Target sequence: MWRAVPALGCRYGARRRFGRFRTWRMGGSSSSPSEQLDPAAVKLVEETISDNCVVIFSKTACPFCVMAKNVFNDINVNYTAVELDLQANGRQLQAVLHHMTGAGTVPRVFVNGRCIGGGTDTRKLHQEGKLLPMVRSCVFRSEN

Starting binder sequence: EVQLVESGGGLVQAGGSLRLSCVASGIEFGYGRMAWYRQPPGNERDWVATIFYTRTSYADSVKGRFTVSRDNAKNTLYLQMNSLEPEDTATYYCWDRFDNIWGQGTLVTVSS

Folding the sequences together gives this model.
């Protein structure tokens, strides 16, 4: 088991922003607008989380990814899984997720376009009765 | 407690510009979907603009004149309004789609 990253950048509810601290989180280097994110990967992440109520960025052999999927299965909620280890641009997708959410680890779970965290965060939201209401607030505006 | 607070409204002559701000507290909206709506006097609330990560979209009536942006370090959403017309007179609201939370609104009056 590899170490989990505890300080997630995307948790539902009140949270401190991470920082723009002393280290100019974008330094003078290639951190902010000059960060090299692959445009195709950006587009894919944006479209996927915009077009689907529940999206799980996952890897096929990841136990925490299975945990997240099981939570949605248990409440009869369909989800879209993107298996990063099966994508030719999986590393580029992971870089986008890291930039967007502060964490590049799997699973990265999105509901209604917002990252709610990883597998344990998803299970906690479910146990607290908060997950299903988030899913039910999904409203897809195709133009309708 | 999650709260959205708009500011920057006021009276402006046609052709003028205003920048509206919406500051969030109690939640970090990050790159999530946020929108501006407006309610003209005596009318229903109309969509104006949406921002979501790197994407923005606009109602046809404001394209080319209004720009939505965000500054996540300040937890603030902006609406830059240029070339204002009397028809832009409305109370402007910011909206957080995820939590379905609205601000209190800021009044913009465009005089001819």
């Amino acid at each position: 088991m590899w170490r989990a990253v505890p300080a997630l950048g995307c948790r539902y509810g009140a949270r401190r922003r991470f920082g723009r601290f002393r280290t100019w989180r974008m330094g003078g280097s290639s951190s902010s607008p000059s960060e090299q994110l692959d445009p195709a990967a950006v587009k894919l992440v944006e479209e996927t989380i915009s077009d689907n109520c529940v999206v799980i960025f996952s890897k096929t052999a990841c136990p925490f990814c299975v945990m997240a999927k099981n939570v949605f299965n248990d409440i009869n909620v369909n989800y879209t899984a993107v298996e990063l280890d099966l994508q030719a641009n999986g590393r580029q997708l992971q870089a986008v997720l890291h930039h967007m959410t502060g964490a590049g680890t799997v699973p990265r779970v999105f509901v209604n376009g917002r990252c709610i965290g990883g597998g344990t965060d998803t299970r906690k939201l479910h146990q607290e009765g908060k997950l299903l209401p988030m899913v039910r607030s999904c409203v897809f505006r195709s133009e309708n | 407690e999650v709260q959205l607070v708009e500011s920057g409204g006021g009276l402006v002559q046609a052709g003028g510009s205003l920048r509206l701000s919406c500051v969030a507290s109690g939640i970090e909206f990050g790159y999530g979907r946020m929108a501006w709506y407006r309610q003209p006097p005596g009318n229903e609330r109309d969509w104006v603009a949406t921002i979501f990560y790197t994407r923005t979209s606009y109602a046809d009536s404001v394209k080319g004149r209004f720009t939505v942006s965000r500054d996540n370090a300040k937890n603030t959403l902006y609406l830059q309004m240029n070339s204002l017309e009397p028809e832009d007179t409305a109370t402007y609201y910011c909206w957080d789609r995820f939590d379905n939370i609205w601000g209190q609104g800021t009044l913009v009056t465009v005089s001819s």

The target is an amphibian mitochondrial glutaredoxin-2, and the binder is a nanobody of 112 residues, numbered sequentially along the chain. The site combines helical surface around the target's Glu46, Ser50, Met100 and Met134 with strands and a loop spanning Val111 to Ile116. At the start, CDR2 lies against the Glu46 helix and CDR3 lies near the target's Asn112 and Arg114. All structures and outcomes here are computed predictions that no experiment has verified.

## Design 1: D99I

The binder's Asp99, in CDR3, forms a salt bridge with the target's Arg114. D99I is predicted to disfavor binding, and the starting design remains the running best. The variant cannot be placed on the target with confidence. Isoleucine has no charge to pair with arginine, so losing the bridge is the likely cause.

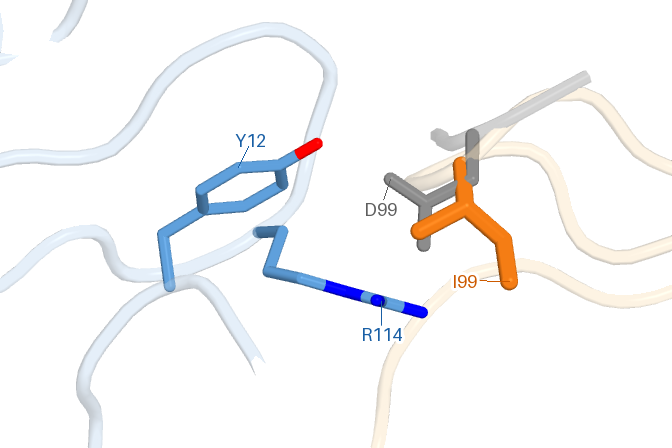
D99I laid onto the earlier pose, with the old side chain in gray, the new one in orange and the target's Tyr12 and Arg114 in blue. Each close-up shows one of several predicted models, with close polar atoms joined by dashes; the text counts only contacts that most of the models share.

## Design 2: Y31G

Tyr31 in CDR1 rests against the target's Met100. Y31G gives a predicted affinity gain and becomes the running best. Gly31 makes no lasting contact, but the binder shifts. Its Tyr53 leaves the target's His99, packs against Ile49 and hydrogen-bonds to the Gly113 backbone, while its Phe52 loses Glu46. Removing the bulky ring may let CDR2 settle more comfortably.

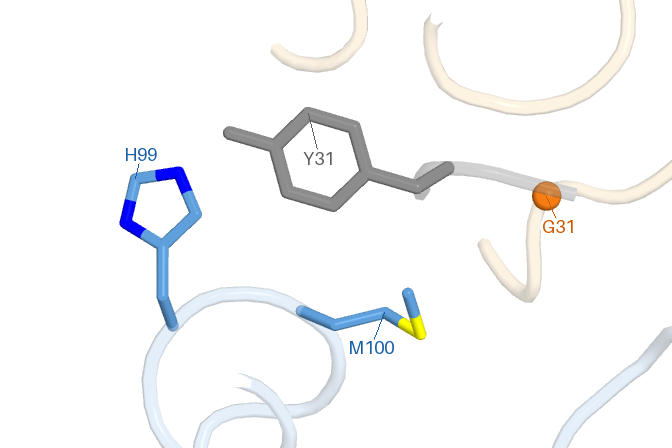
Y31G beside the target's His99 and Met100.

## Design 3: N100V

The binder's Asn100, in CDR3, has no consistent contact with the target. N100V matches the running best in the prediction and is not kept. The pose moves, yet valine finds no partner either, which probably explains why swapping a polar side chain for a nonpolar one matters little here.

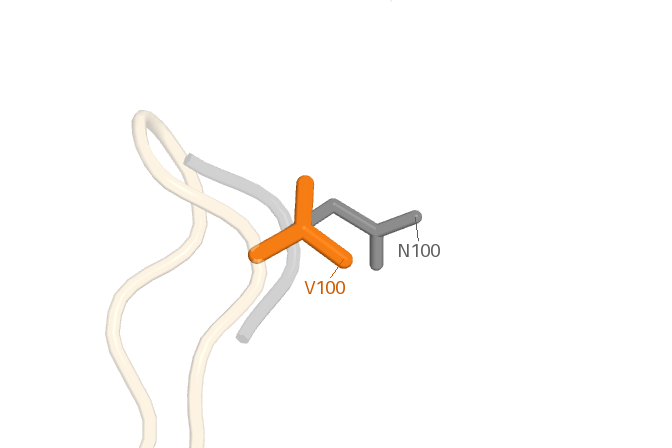
N100V, with no target residue near enough to draw.

## Design 4: R97K

Arg97 in CDR3 hydrogen-bonds to the target's Asn112 and the backbone of Val139. With R97K, the binder is expected to bind better, and the mutation is kept. Lys97 only grazes Asn112 and Phe140, so its own contacts do not explain the gain. The pose shifts and brings the binder's Asn100 against the target's Phe140, a move the slimmer lysine may permit.

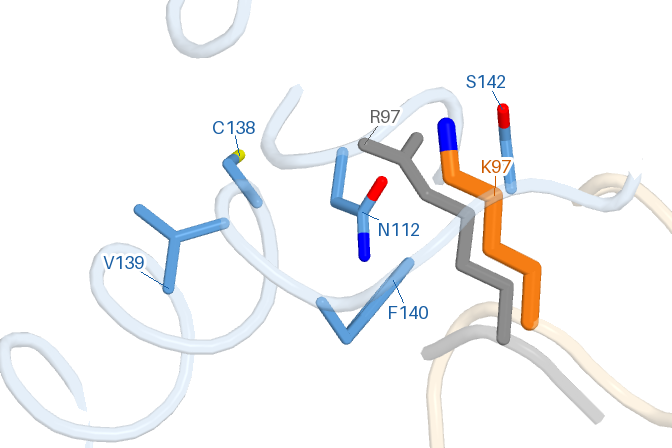
R97K among the target's Asn112, Val139, Phe140 and Ser142.

## Design 5: G30S/F98L

Gly30 in CDR1 has no stable contact, while Phe98 in CDR3 lies against the target's Tyr12, Asn112, Arg114 and Met134. Checked computationally, G30S/F98L looks like a large downgrade and is dropped. No reliable pose emerges. Leucine may fit the ring's space poorly, or serine may restrict the loop, but the two effects cannot be separated.

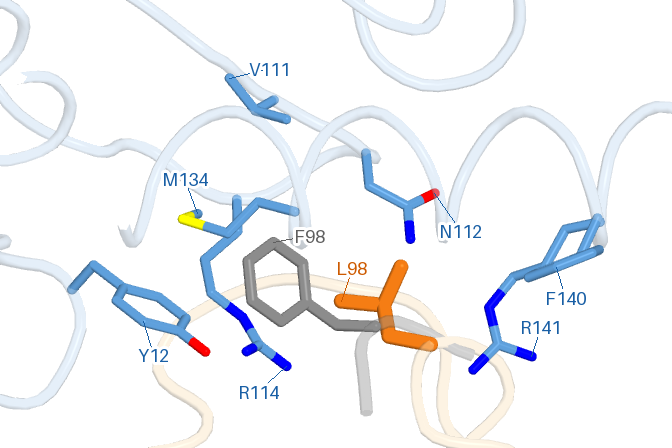
F98L with the target's Tyr12, Asn112, Arg114 and Met134 among its neighbors.

## Design 6: N100V

In the current running best, the binder's Asn100 lies against the target's Phe140. This time N100V raises predicted affinity and is carried forward. After a shift in pose, Val100 packs against both Ser137 and Phe140, and the binder's Lys97 gains a hydrogen bond to the Phe140 backbone. The mutation that was neutral in design 3 probably helps now because its nonpolar side chain has an aromatic ring to lean on.

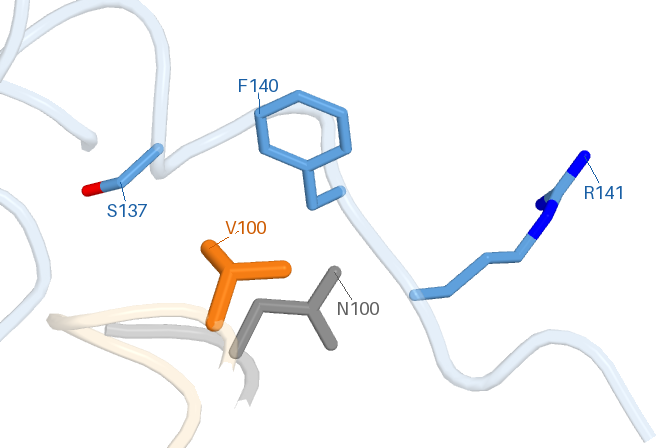
N100V next to the target's Ser137, Phe140 and Arg141.

## Design 7: V100K

The binder's Val100 sits on the target's Ser137 and Phe140. V100K is predicted to disfavor binding strongly, so valine stays. Lys100 merely brushes Ser137, the binder moves, and its Lys97 loses the hydrogen bonds to Asn112 and the Phe140 backbone. A long, charged side chain seems a poor partner for the ring, and the disturbance spreads along CDR3.

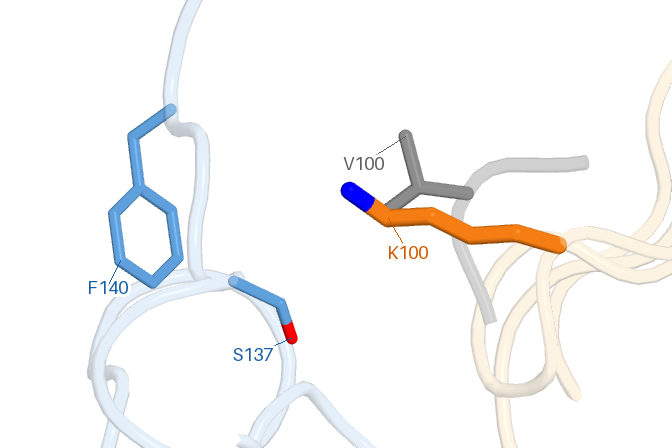
V100K beside the target's Ser137 and Phe140.

## Design 8: G30K

Gly30 in CDR1 still has no regular partner on the target. G30K gives a predicted affinity loss and is set aside. The lysine makes only glancing contact with the target's Arg114. In this arrangement of the loop, it may bring positive charge near an arginine without gaining a bond in return.

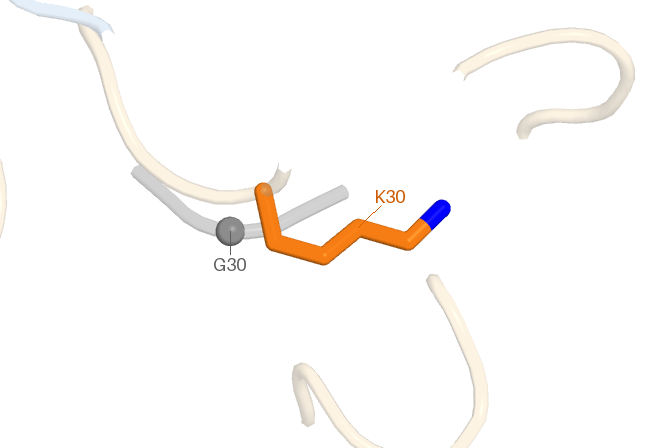
G30K, with no target residue within drawing range.

## Design 9: F29G/F98V

Phe29 in CDR1 makes no steady contact. Phe98 in CDR3 packs against the target's Arg114 and Met134, and its backbone hydrogen-bonds to Ser137. F29G/F98V is computed to outperform the running best and replaces it.

Val98 keeps the backbone bond and packs against Asn112 and Arg114, so an aromatic ring is not essential there. Gly29 lies lightly along the target's Arg114, Cys115 and Ile116. The binder's Ile27 now reaches Arg114, and its Glu28 reaches Leu125, although near the like-charged Glu128. Smaller side chains may let CDR1 approach the strand, but neither mutation can be credited alone.

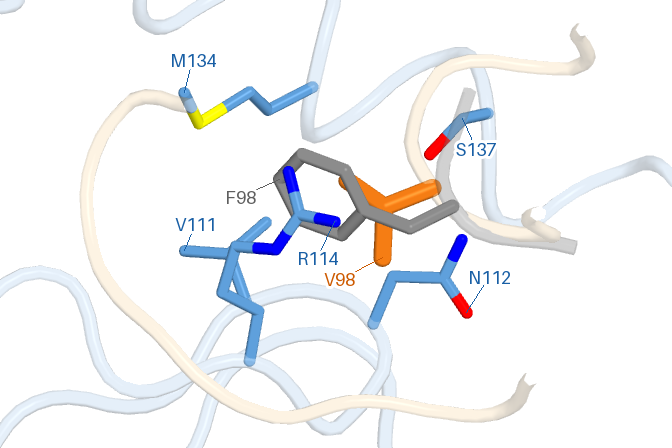
F98V among the target's Val111, Asn112, Arg114, Met134 and Ser137.

## Design 10: G30K/T54S

The binder's Gly30 now forms a backbone-to-backbone hydrogen bond with the target's Cys115. Thr54 in CDR2 packs against the target's Glu46 and hydrogen-bonds to it through side chain and backbone. With G30K/T54S, the binder is expected to bind better, and both mutations are kept.

Lys30 retains the Cys115 bond and adds one to the target's Thr101 backbone. Ser54 keeps the bonds to Glu46 without the packing. The binder's Gly32 also pairs with the Gly113 backbone, its Lys97 backbone bonds to Asn112, and its Val98 reaches Met134. Unlike in design 8, CDR1 already lies along the strand, which may give lysine a useful direction, though T54S could contribute to the gain.

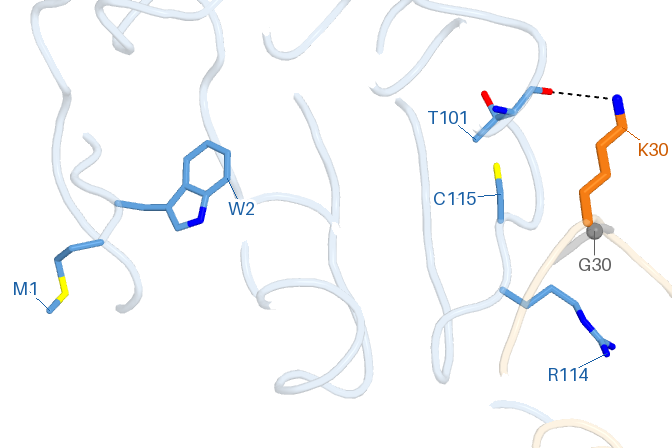
G30K near the target's Thr101, Arg114 and Cys115.

## Design 11: F52L/S57Q

In CDR2, Phe52 covers the target's Ile49, Ser50 and Gly113, while Ser57 just reaches Asn144. In the model, F52L/S57Q looks like a major downgrade and is discarded. Leu52 loses Ile49, and Gln57 remains peripheral. The binder's Arg33 gains a bond to the target's Ser50 backbone, but its Lys97 loses the bonds to Asn112. The missing ring is the likelier cause, although it is not tested alone.

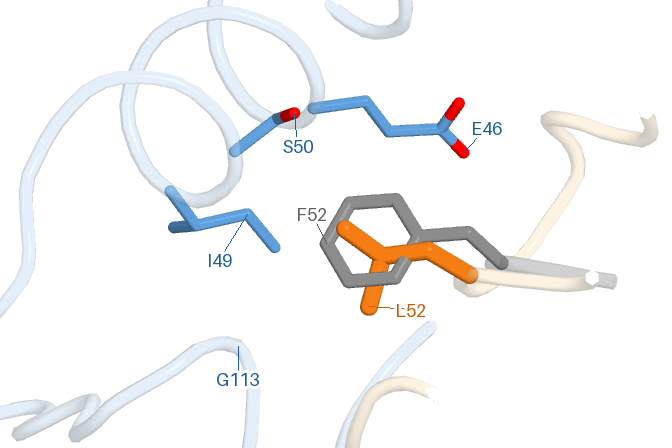
F52L against the target's Glu46, Ile49, Ser50 and Gly113.

## Design 12: V100P

The binder's Val100 contacts the target's Ser137 and Phe140. V100P leaves predicted affinity about unchanged, and valine is retained. Pro100 holds on to Phe140 but not Ser137. The binder's Arg55 gains salt bridges with Glu46 and Glu47, while its Thr50 loses Asn144. Proline is compact and nonpolar like valine, which may be the main requirement here.

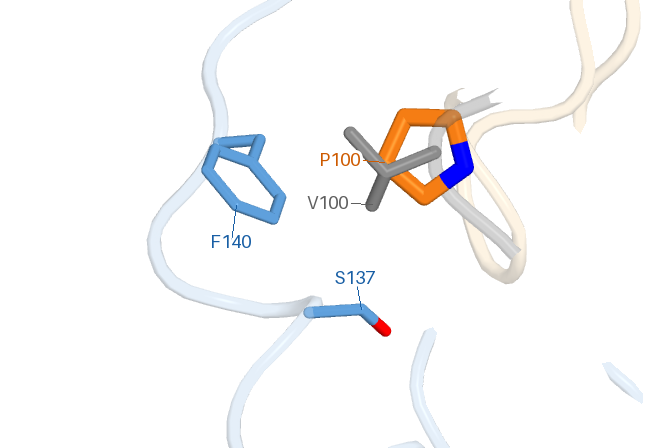
V100P beside the target's Ser137 and Phe140.

## Design 13: Y53D/S54T

Tyr53 in CDR2 packs against the target's Glu46, Ile49 and Met100 and hydrogen-bonds to the Gly113 backbone. The adjacent Ser54 bonds to Glu46. Y53D/S54T is predicted to disfavor binding heavily and is not adopted. The variant has no dependable pose. Earlier designs tolerate Thr54, so suspicion falls on Asp53, which removes a large packing surface and puts negative charge near Glu46.

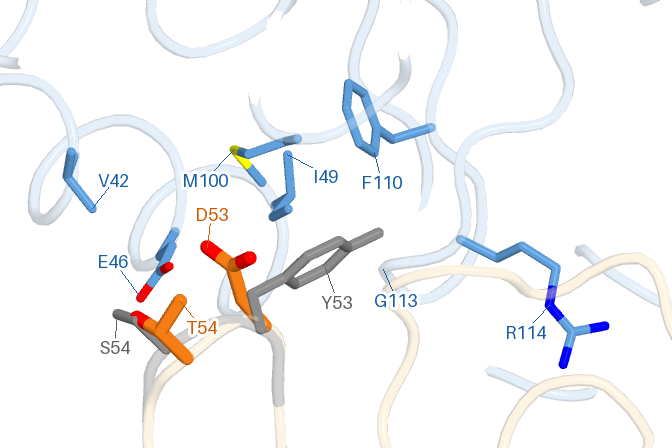
Y53D/S54T laid onto the earlier pose, near the target's Glu46, Ile49, Met100 and Gly113.

## Design 14: G29S

Gly29 in CDR1 skims the target's Arg114, Cys115 and Ile116. G29S gives a large predicted affinity loss, so glycine stays. Ser29 only grazes Arg114. The binder's Tyr53 gains packing on Gly113, but its Glu28 comes away from Leu125, Glu128 and Lys130. This arrangement of CDR1 probably depends on the tight fit or backbone freedom of glycine.

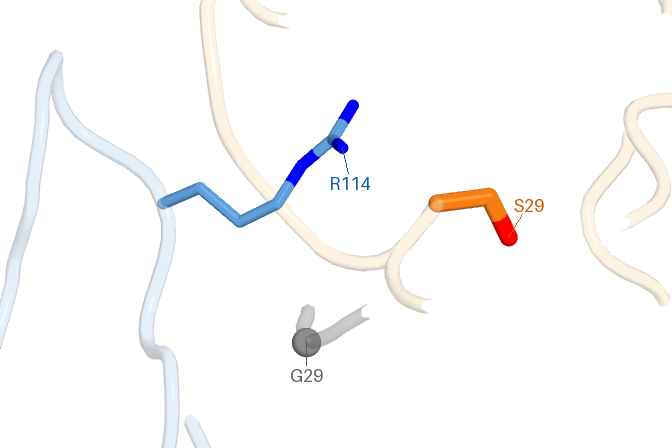
G29S near the target's Arg114, with the old binder laid onto the new pose.

## Design 15: T50S

The binder's Thr50, in CDR2, rests against the target's last residue, Asn144. T50S roughly matches the running best in the prediction and is not carried forward. The serine makes only faint contact with Glu143 and Asn144, and the binder's Arg33 loses its hydrogen bond to the target's Ser50. These contacts appear to contribute little.

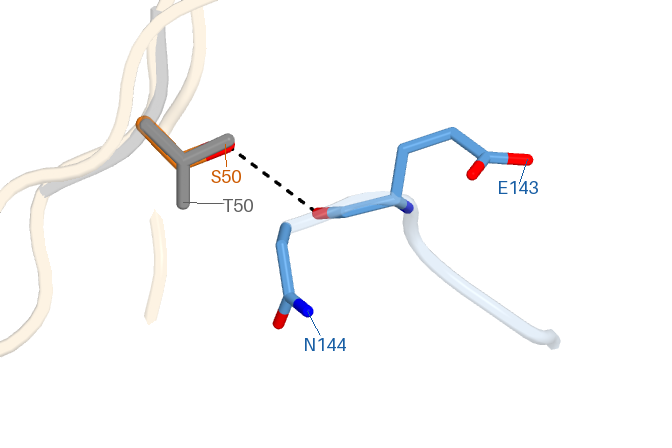
T50S beside the target's Glu143 and Asn144.

## Design 16: D96P

Asp96 in CDR3 forms a salt bridge with the target's Arg114. With D96P, the binder is expected to bind far worse, and aspartate stays. The model cannot settle on a pose. Proline removes the charge and constrains the backbone at the base of the loop, and either change could be responsible.

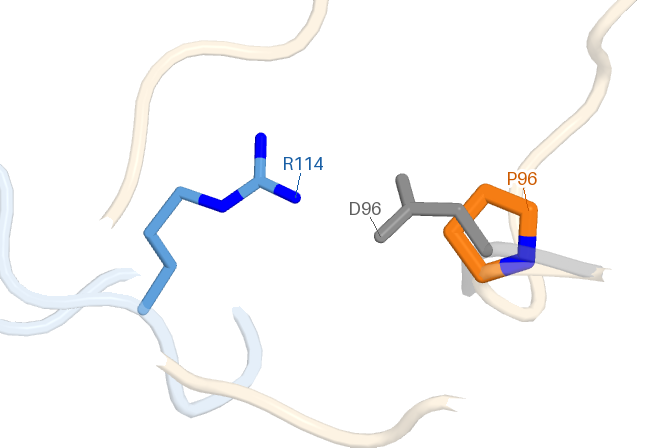
D96P laid onto the earlier pose, with the target's Arg114.

## Design 17: K30Q

Lys30 in CDR1 hydrogen-bonds to the backbone of the target's Thr101, and its own backbone pairs with Cys115. Computationally, K30Q looks like a wash, and lysine is retained. Gln30 keeps these bonds and also packs against Thr101. A long hydrogen-bond donor seems sufficient, with no need for a positive charge.

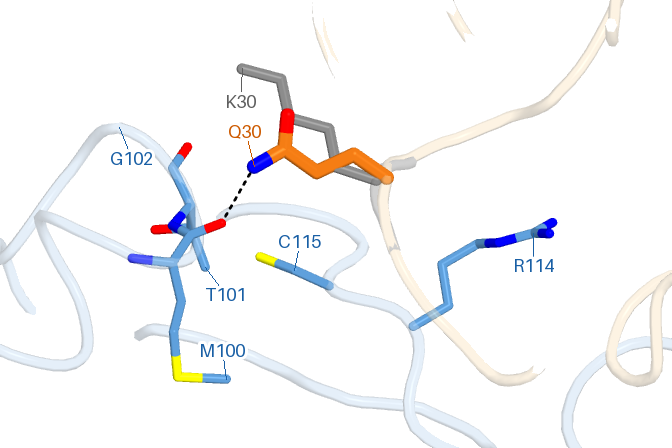
K30Q near the target's Met100, Thr101, Arg114 and Cys115.

## Design 18: G29D/S54Y

The binder's Gly29 lies lightly along the target's Arg114 to Ile116, and its Ser54 hydrogen-bonds to Glu46. G29D/S54Y sharply lowers predicted affinity and is dropped. Tyr54 spreads across the target's Pro33, Val42, Glu46, His99 and Met100 and bonds to His99, but keeps only the backbone bond to Glu46. Asp29 just brushes Arg114, and the binder's Glu28 again leaves Leu125 and Lys130. The resemblance to design 14 points to position 29, though the tyrosine may share the blame.

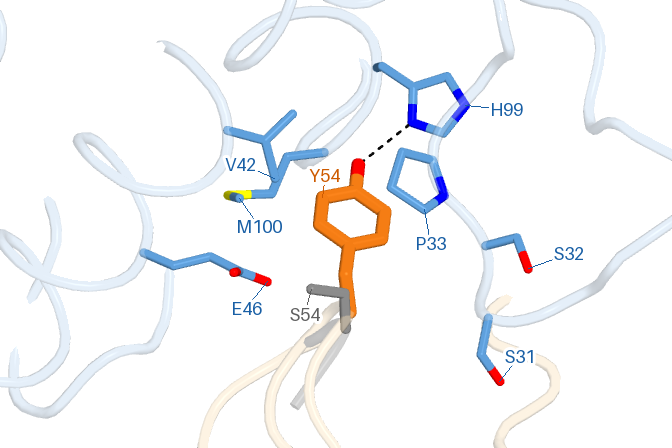
S54Y among the target's Pro33, Val42, Glu46, His99 and Met100.

## The best design

Design 10 is the best overall, carrying F29G/G30K/Y31G/T54S/R97K/F98V/N100V. Its modelled interface is confident, and it is predicted to bind far better than the starting design.

Final binder sequence: EVQLVESGGGLVQAGGSLRLSCVASGIEGKGGRMAWYRQPPGNERDWVATIFYSRTSYADSVKGRFTVSRDNAKNTLYLQMNSLEPEDTATYYCWDKVDVIWGQGTLVTVSS

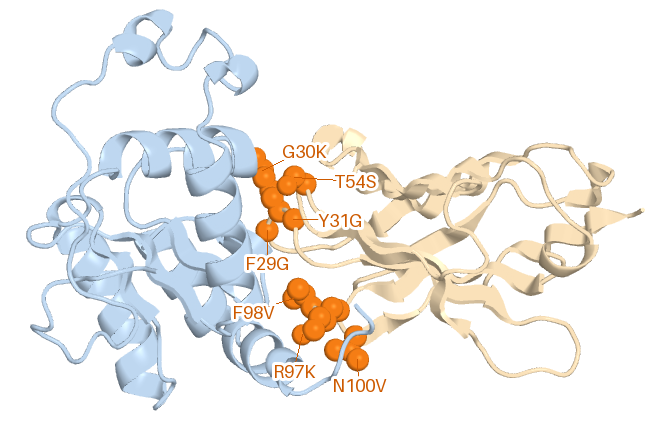
The final complex, with the target in pale blue, the binder in pale orange and the side chains that differ from the start as orange spheres.

## What the target wants

The predictions favor a binder that surrounds the target's Arg114, with Asp96 and Asp99 as acidic partners and Ile27 and Val98 packing against it. CDR1 does best with glycine at 29 and 31, lying close enough for backbone hydrogen bonds to the target's Gly113 through Cys115 and for Glu28 to pair with Lys130. Once the loop is seated, lysine or glutamine at 30 can reach the target's Thr101 backbone.

At the target's Glu46 and Ile49, the predictions favor the aromatic Phe52 and Tyr53, with a small hydroxyl side chain at 54, although mutations at these positions come only in pairs. Toward the target's Asn112 and Phe140, they favor lysine over arginine at 97 and a compact nonpolar residue, valine or proline, at 100.

The changes to avoid, by the same predictions, are removing either CDR3 aspartate, adding a side chain at 29, placing lysine at 100 and, less certainly, giving up the CDR2 rings. Positions 30 and 100 also suggest that a side chain helps only when the pose brings a suitable partner within reach.